# A nanobody interface on a bacterial HPt domain-containing protein

The starting design was a nanobody of 112 residues, modelled against a helical face of a bacterial HPt domain-containing protein.

Target sequence: MITDNDMPQGKKIIIRVDSDLEDLIPGFLENRRRDITAIFEALERSDYDYIAGTGHTMKGVGGGYGFDAITDIGGSIEAAAQQKDPVKIKHCLDELSNYLQCIEIVFEPG

Starting design: EVQLVESGGGLVQAGGSLRLSCVASGITLKNKIMAWYRQPPGNERDWVATIVDEYASYADSVKGRFTVSRDNAKNTLYLQMNSLEPEDTATYYCWDLGNDIWGQGTLVTVSS

Structure prediction before any mutation:
């Protein structure tokens, strides 16, 4: 089975978000992209404590904005960092990048 | 199929500059996680830089001297290398994380 997403080419993952959060969503998503580059830098230093902490934070904030996949990926990053598994960490980063590419945000009243 | 082809390597004196290119085919580089690695003679491949969209990070040994960038219109990844040192001597590879595809590499030799 193809693992890059569960959807055929060109499909988007619809995320329905409370419109009261609209101003926060762009910054939240940009922080996930910064997390990717920061984790690569941390891997150079073998700073698995930093990577685990980043995964933990990502896990905690994902659900608050309705991004359950980000919560799941954050947990996987945290677990892989606790095991000091750079291959799994990089796989998780690819999953995150693909997810961010595929989402479409729909804002709805409260 | 996906191919990555590096170019721009060569001989340069310490303190000099080079710009490496990595041309992609079979994949659009926009929005992909792309990286540069290097392999010094007789050593393992070392991470140099990663780019996601406009965000980049660098190994400590190259911060402030190297800049990674992307030209989406040419489907090309760049590595601008300034203030080169003999320790930068290596074969430089671009890497597409998503497809786990490496280029064939381009040799950079920095003479003292």
């Amino acid at each position: 089975m193809i693992t890059d997403n569960d959807m055929p080419q060109g499909k988007k993952i619809i995320i329905r978000v409370d419109s009261d959060l609209e101003d926060l969503i762009p910054g939240f998503l940009e922080n996930r992209r910064r997390d990717i580059t920061a984790i690569f830098e941390a891997l150079e230093r073998s700073d698995y404590d930093y990577i685990a902490g980043t995964g933990h934070t990502m896990k905690g904030v994902g659900g608050g904005y309705g991004f359950d996949a980000i919560t799941d990926i954050g947990g996987s990053i945290e677990a892989a960092a606790q095991q000091k598994d750079p291959v799994k960490i990089k796989h998780c980063l690819d999953e995150l990048s693909n997810y961010l590419q595929c989402i479409e945000i729909v804002f709805e009243p409260g | 199929e996906v191919q990555l082809v590096e170019s721009g390597g060569g001989l340069v004196q310490a303190g000099g500059s080079l710009r490496l290119s990595c041309v992609a085919s079979g994949i659009t580089l926009k929005n992909k996680i792309m990286a540069w690695y290097r392999q010094p003679p007789g050593n393992e491949r070392d991470w140099v830089a990663t780019i996601v969209d406009e965000y980049a990070s660098y190994a400590d040994s190259v911060k402030g001297r190297f800049t990674v960038s992307r030209d989406n219109a040419k489907n090309t990844l760049y590595l601008q290398m300034n203030s080169l040192e003999p320790e930068d001597t290596a074969t430089y590879y671009c890497w597409d994380l998503g497809n786990d595809i490496w280029g064939q590499g381009t040799l950079v030799t920095v003479s003292s």

All structures and effects on binding were computed predictions, not measurements. Residues are numbered sequentially along each chain, not by an antibody scheme.

The interface centred on target Phe40, which was surrounded by the binder's Ile33 (CDR1), Trp47 (framework), Thr50 (CDR2), and Trp95 and Leu97 (CDR3). To one side, binder Val52, Asp53, Tyr55 and Ser57 of CDR2 covered the target helix from Arg33 to Thr37, while elsewhere binder Asn31 rested on target Gln101. Salt bridges joined binder Asp53 to target Arg33 and binder Lys63 to target Glu41.

## The hydrophobic centre

The W95L mutation was predicted to compromise affinity for the target. Binder Trp95 had lain against target Phe40, whereas the mutant could not be placed reliably on the target. Leucine is also hydrophobic, but probably could not replace the broad surface of the indole ring. The starting design remained the current lead.

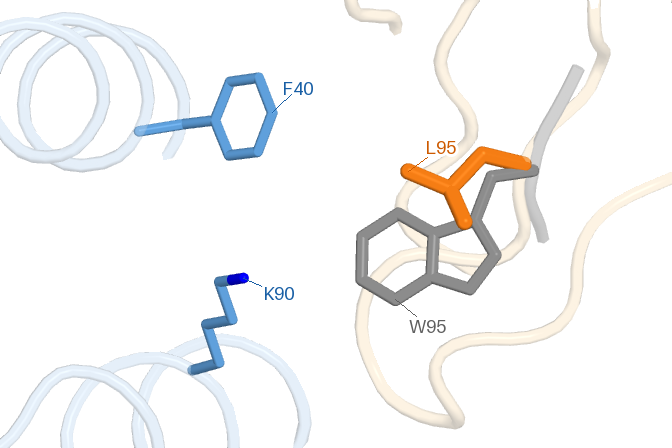
The W95L site with target Phe40 and Lys90, showing the old side chain in gray, the new one in orange and target residues in blue. In every panel, a dashed line is a polar contact in that particular model; the description keeps to bonds found in a majority of the models.

With I33L and G98R, the nanobody ranked below the current lead in predicted binding. Binder Ile33 had nestled among target Ile36, Phe40, Leu93 and Ser97, while binder Gly98 only grazed target Asp94. The mutant had no dependable pose. Altered branching at so enclosed a position is a plausible cause, although the mutations were not separated.

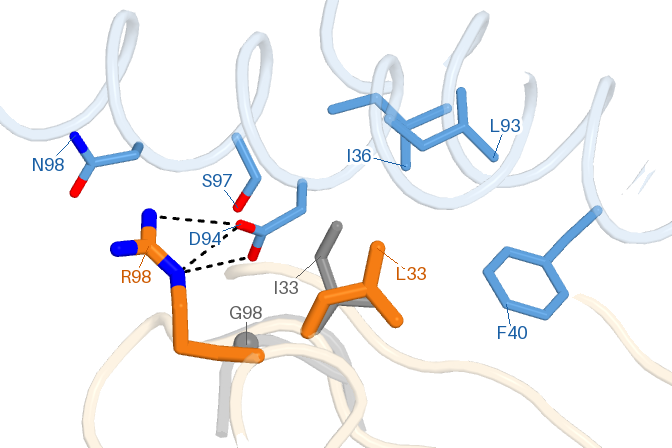
I33L and G98R, with target Ile36, Phe40, Leu93, Asp94, Ser97 and Asn98.

## CDR2 along the target helix

When the binder took on Y55F and N99T, its modelled engagement with the target was enhanced. Binder Tyr55 had leaned on target Arg33 and Arg34, and phenylalanine kept these contacts while also meeting target Glu30. Binder position 99 made no lasting contact before or after, and a hydrogen bond from binder Tyr37 to target Lys90 was lost. A ring without the hydroxyl may sit better on the aliphatic stems of charged side chains, but neither mutation can be credited alone. Both were carried forward.

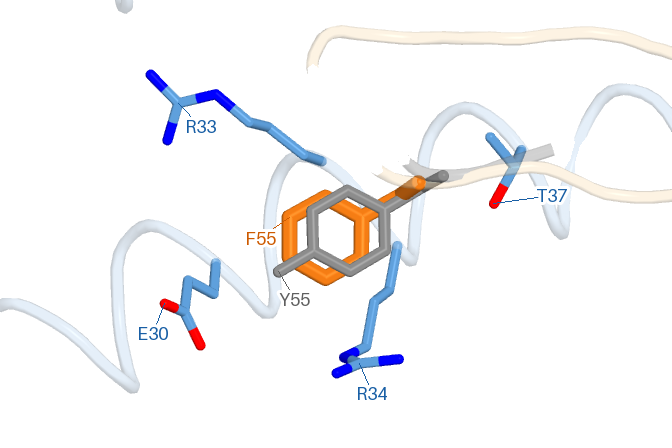
Y55F, with target Glu30, Arg33, Arg34 and Thr37.

The mutant carrying K32N and S57L was expected to bind far less tightly than the current lead. Binder Lys32 had merely brushed target Gln101, but binder Ser57 had sat against target Thr37 and hydrogen-bonded to its backbone. No reliable complex emerged. Leucine is bulkier than serine and has no hydroxyl, which may explain the loss, though K32N could have contributed.

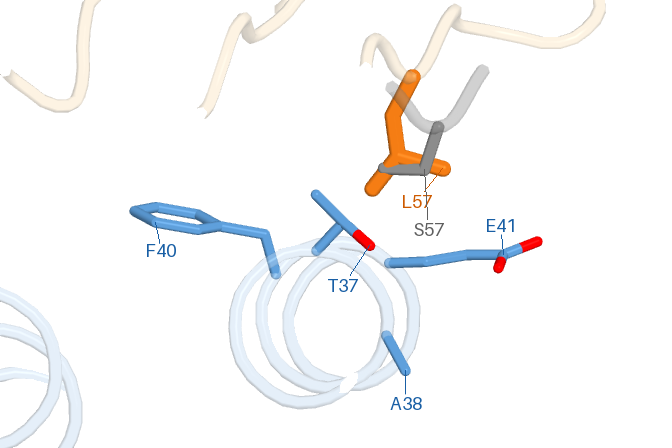
S57L, with target Thr37, Ala38, Phe40 and Glu41.

For S57H alone, the prediction was much poorer binding. The nanobody again found no settled position once its serine contact with target Thr37 was removed. Histidine can form hydrogen bonds, so the two replacements together suggest that this close approach to the helix requires a small side chain.

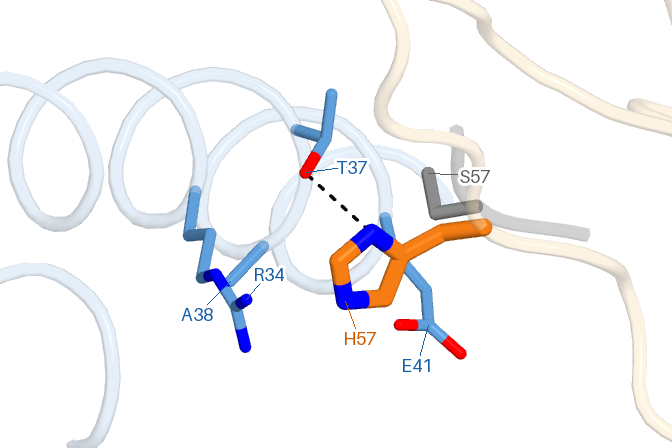
S57H, with target Arg34, Thr37, Ala38 and Glu41.

F55Q and G98A were then made together, and the computed outcome was a steep decline in binding. Binder Phe55 had covered target Glu30, Arg33 and Arg34, and binder Gly98 had lain at the fringe of target Asp94. With the mutant's placement uncertain, the loss of the ring could not be distinguished from an effect of alanine on the CDR3 backbone.

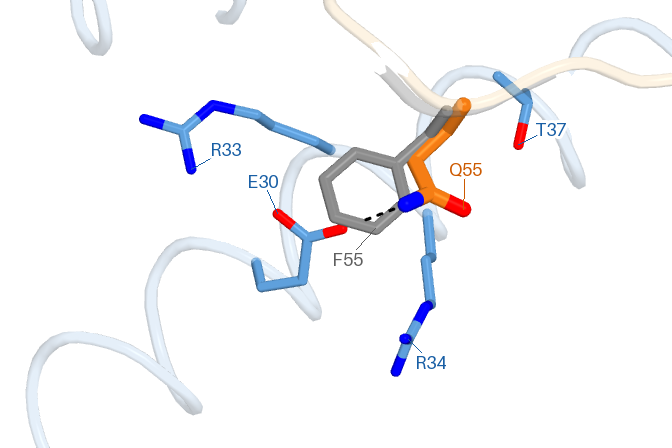
F55Q, with target Glu30, Arg33, Arg34 and Thr37.

The V52S and Y58K mutations were predicted to compromise affinity severely. In the current lead, binder Val52 pressed on target Arg33 and Ile36, while binder Tyr58 scarcely reached target Glu41. The mutant gave no trustworthy pose. A small polar serine probably suited target Ile36 poorly, although losing the tyrosine may also have disturbed the nanobody.

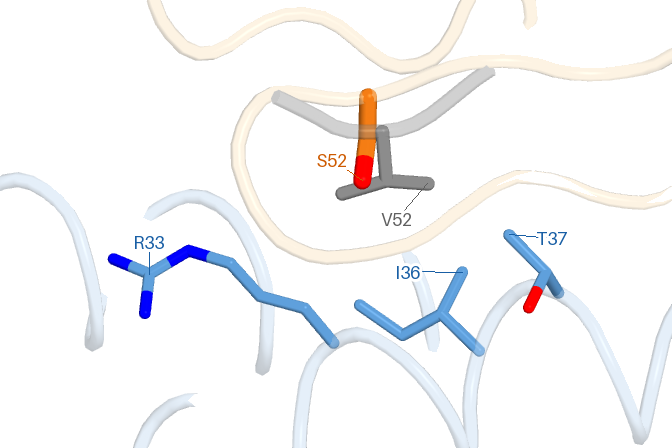
V52S laid onto the earlier design's pose, with target Arg33, Ile36 and Thr37.

With V52L, the nanobody ranked above the current lead in predicted binding. Leucine retained the valine's contacts with target Arg33 and Ile36 and extended to target Ser97, suggesting that a longer hydrophobic side chain better spanned the space between helices. Elsewhere, binder Tyr37 gained a hydrogen bond to target Glu44, and binder Ser57 met target Glu41. In exchange, binder Ile33 left target Phe40, and a backbone hydrogen bond between binder Asn31 and target Ser97 disappeared. This mutant became the current lead.

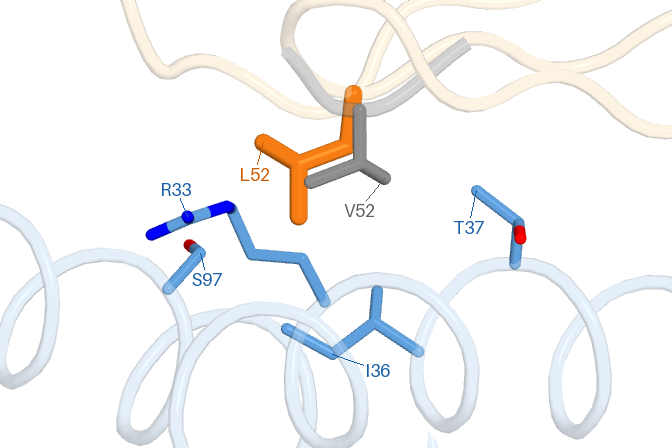
V52L, with target Arg33, Ile36, Thr37 and Ser97.

## The CDR1 edge

When the binder took on N31G, its predicted engagement was enhanced. Binder Asn31 had rested on target Gln101, whereas glycine only skimmed that residue and target Ser97. However, neighbouring binder Lys30 gained a backbone hydrogen bond to target Gln101. Removing the side chain may have given the loop the room or flexibility to form it. N31G was retained in the current lead.

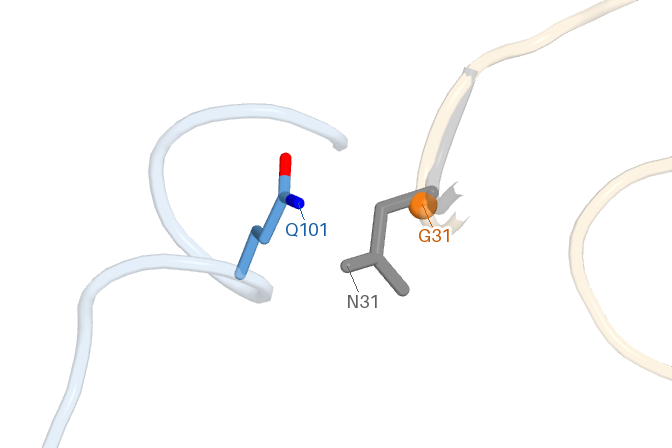
N31G, with target Gln101.

Taken alone, the T28N mutant was expected to bind about as tightly as the current lead. Neither threonine nor asparagine at binder position 28 made persistent contact with the target, consistent with a polar exchange outside the interface. The mutation was not kept.

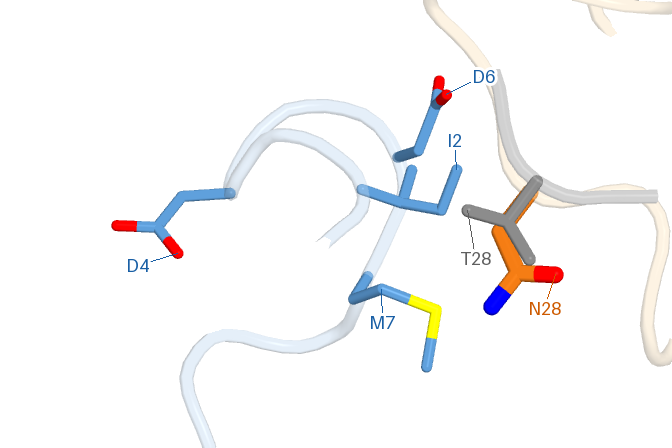
T28N, with target Ile2, Asp4, Asp6 and Met7.

## The centre and its flanking loops

For L97F, the prediction was much poorer binding. Binder Leu97 had contacted target Phe40, Lys90 and Asp94. Phenylalanine kept these partners and added target Leu93, but binder Leu52 lost its reach to target Ser97. The larger, rigid ring may have shifted the seating of the nanobody, so that a local gain in contact came with a poorer overall fit.

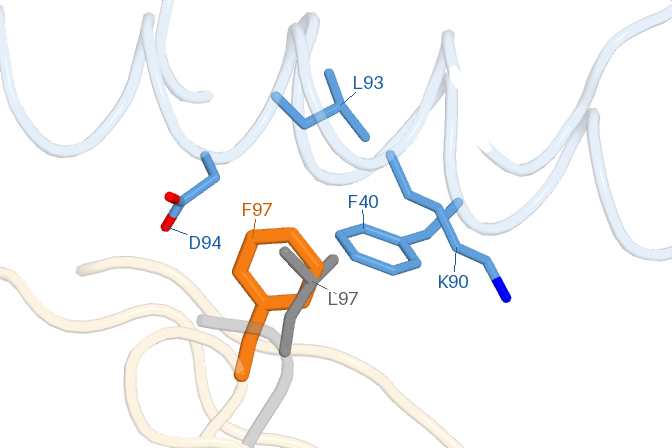
L97F, with target Phe40, Lys90, Leu93 and Asp94.

The next mutation was F55T, and the computed outcome was a decline in binding. Threonine still touched target Arg33 and Arg34, and it hydrogen-bonded to target Glu30 where the ring had packed. Binder Glu54 also no longer lay near the like charge of target Glu30, and binder Tyr37 settled against target Glu44. These seemingly helpful changes do not explain the decline, which may reflect the loss of broad aromatic surface.

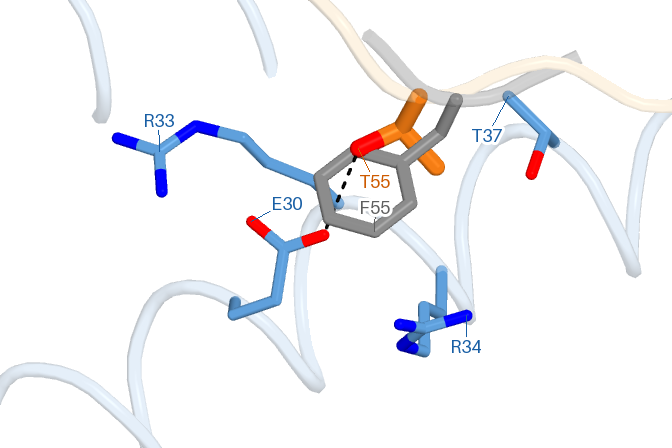
F55T, with target Glu30, Arg33, Arg34 and Thr37.

The G31N and F55L mutations were predicted to compromise affinity greatly. The restored asparagine returned to target Gln101, and binder Lys30 lost its backbone hydrogen bond there. Leucine covered target Arg33 and Arg34 but missed Glu30. Binder Leu52 also parted from target Ser97, and binder Ser57 lost its bond to the backbone of target Thr37. The pattern agreed with the earlier preferences for glycine and a ring, although each mutation's share was unresolved.

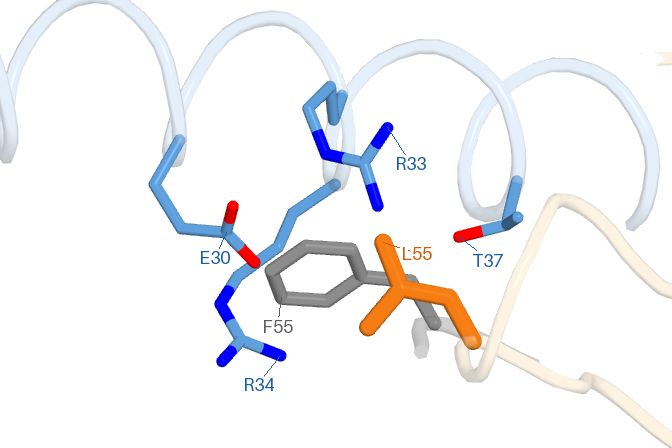
F55L, with target Glu30, Arg33, Arg34 and Thr37.

With T50G, the nanobody ranked far below the current lead in modelled binding. Binder Thr50 had abutted target Phe40, and no dependable pose was found without it. Glycine probably left a cavity at the centre of the interface, and may also have loosened the strand leading into the CDR2 loop.

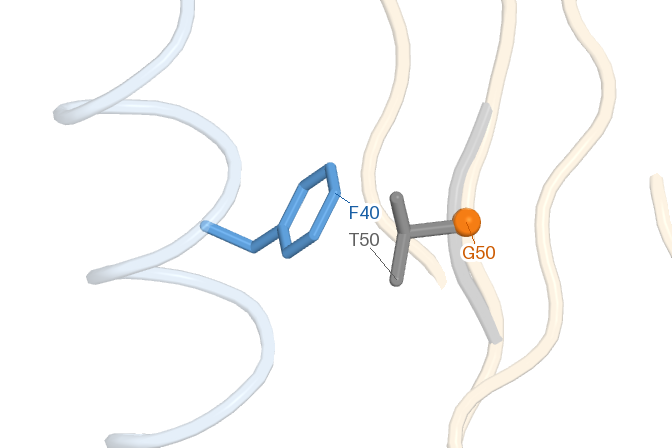
T50G laid onto the earlier design's pose, with target Phe40.

## The acidic periphery

When the binder took on G98K, its predicted engagement was preserved. Whereas glycine had hardly met target Asp94, lysine lay against it and formed a salt bridge, and binder Tyr37 gained packing with target Glu44. An exposed ion pair may only repay the cost of desolvating and ordering a flexible side chain. The current lead kept its glycine.

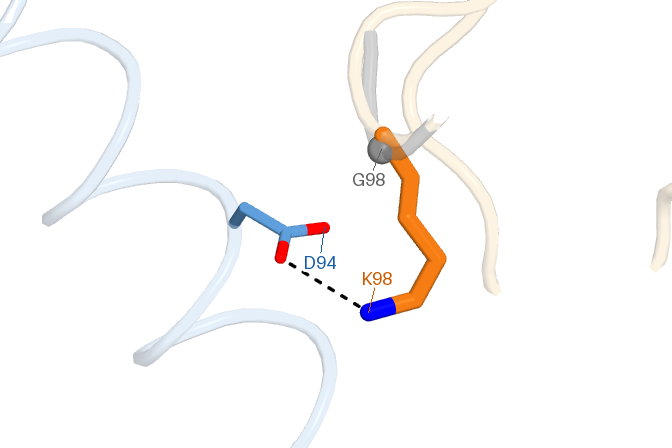
G98K, with target Asp94.

The mutant carrying T28Y and G31R was expected to bind far less tightly than the current lead. Tyrosine reached target Met7 from a previously unengaged position. Arginine lay on target Gln101 and formed a salt bridge with target Asp4, but also approached the positive charge of target Arg33. The backbone hydrogen bond from binder Lys30 to target Gln101 was lost, as was the contact of binder Leu52 with target Ser97. Both had also vanished in the mutant containing G31N, which suggests, without isolating the cause, that a side chain at binder position 31 disturbed the fit.

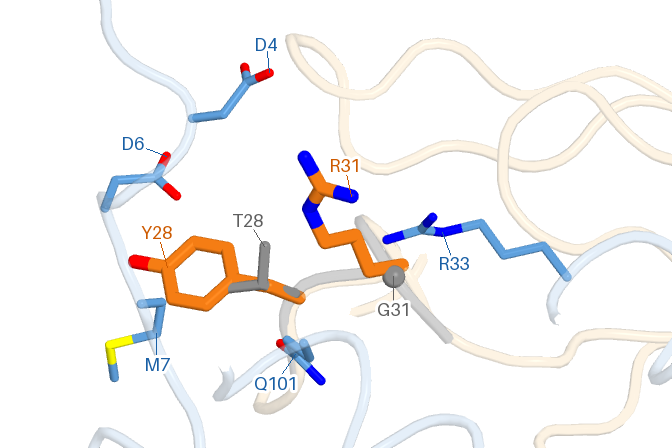
G31R and T28Y, with target Asp4, Asp6, Met7, Arg33 and Gln101.

## The interface as a whole

The best design carried N31G, V52L, Y55F and N99T. It was predicted to bind far better than the starting design, and its interface was modelled with confidence.

Final design: EVQLVESGGGLVQAGGSLRLSCVASGITLKGKIMAWYRQPPGNERDWVATILDEFASYADSVKGRFTVSRDNAKNTLYLQMNSLEPEDTATYYCWDLGTDIWGQGTLVTVSS

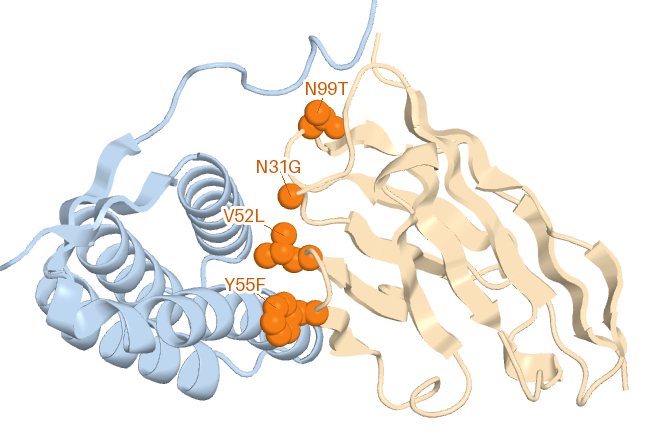
The whole final complex, with the target in pale blue, the binder in pale orange and side chains that differ from the start as orange spheres.

The predictions favor a binder that encloses target Phe40 with closely fitted side chains: tryptophan at position 95, threonine at 50 and leucine at 97, with Ile33 on the adjoining hydrophobic patch. In CDR2 they favor leucine at 52 to span the helices, phenylalanine at 55 to cover target Glu30, Arg33 and Arg34, and a small hydrogen-bonding serine at 57. In CDR1 they favor glycine at 31, which appears to let the neighbouring backbone bond to target Gln101. Binder Tyr37 and Trp47 and the salt bridges of binder Asp53 and Lys63 completed the modelled interface, although these positions were never varied.

The predictions argue against shrinking binder positions 50 and 95, enlarging 31, 57 and 97, removing the ring at 55 and, less certainly, placing a small polar residue at 52. New salt bridges at the periphery brought no predicted gain in the mutants that formed them, and the better designs were those that appeared to follow the shape of the helical face more closely.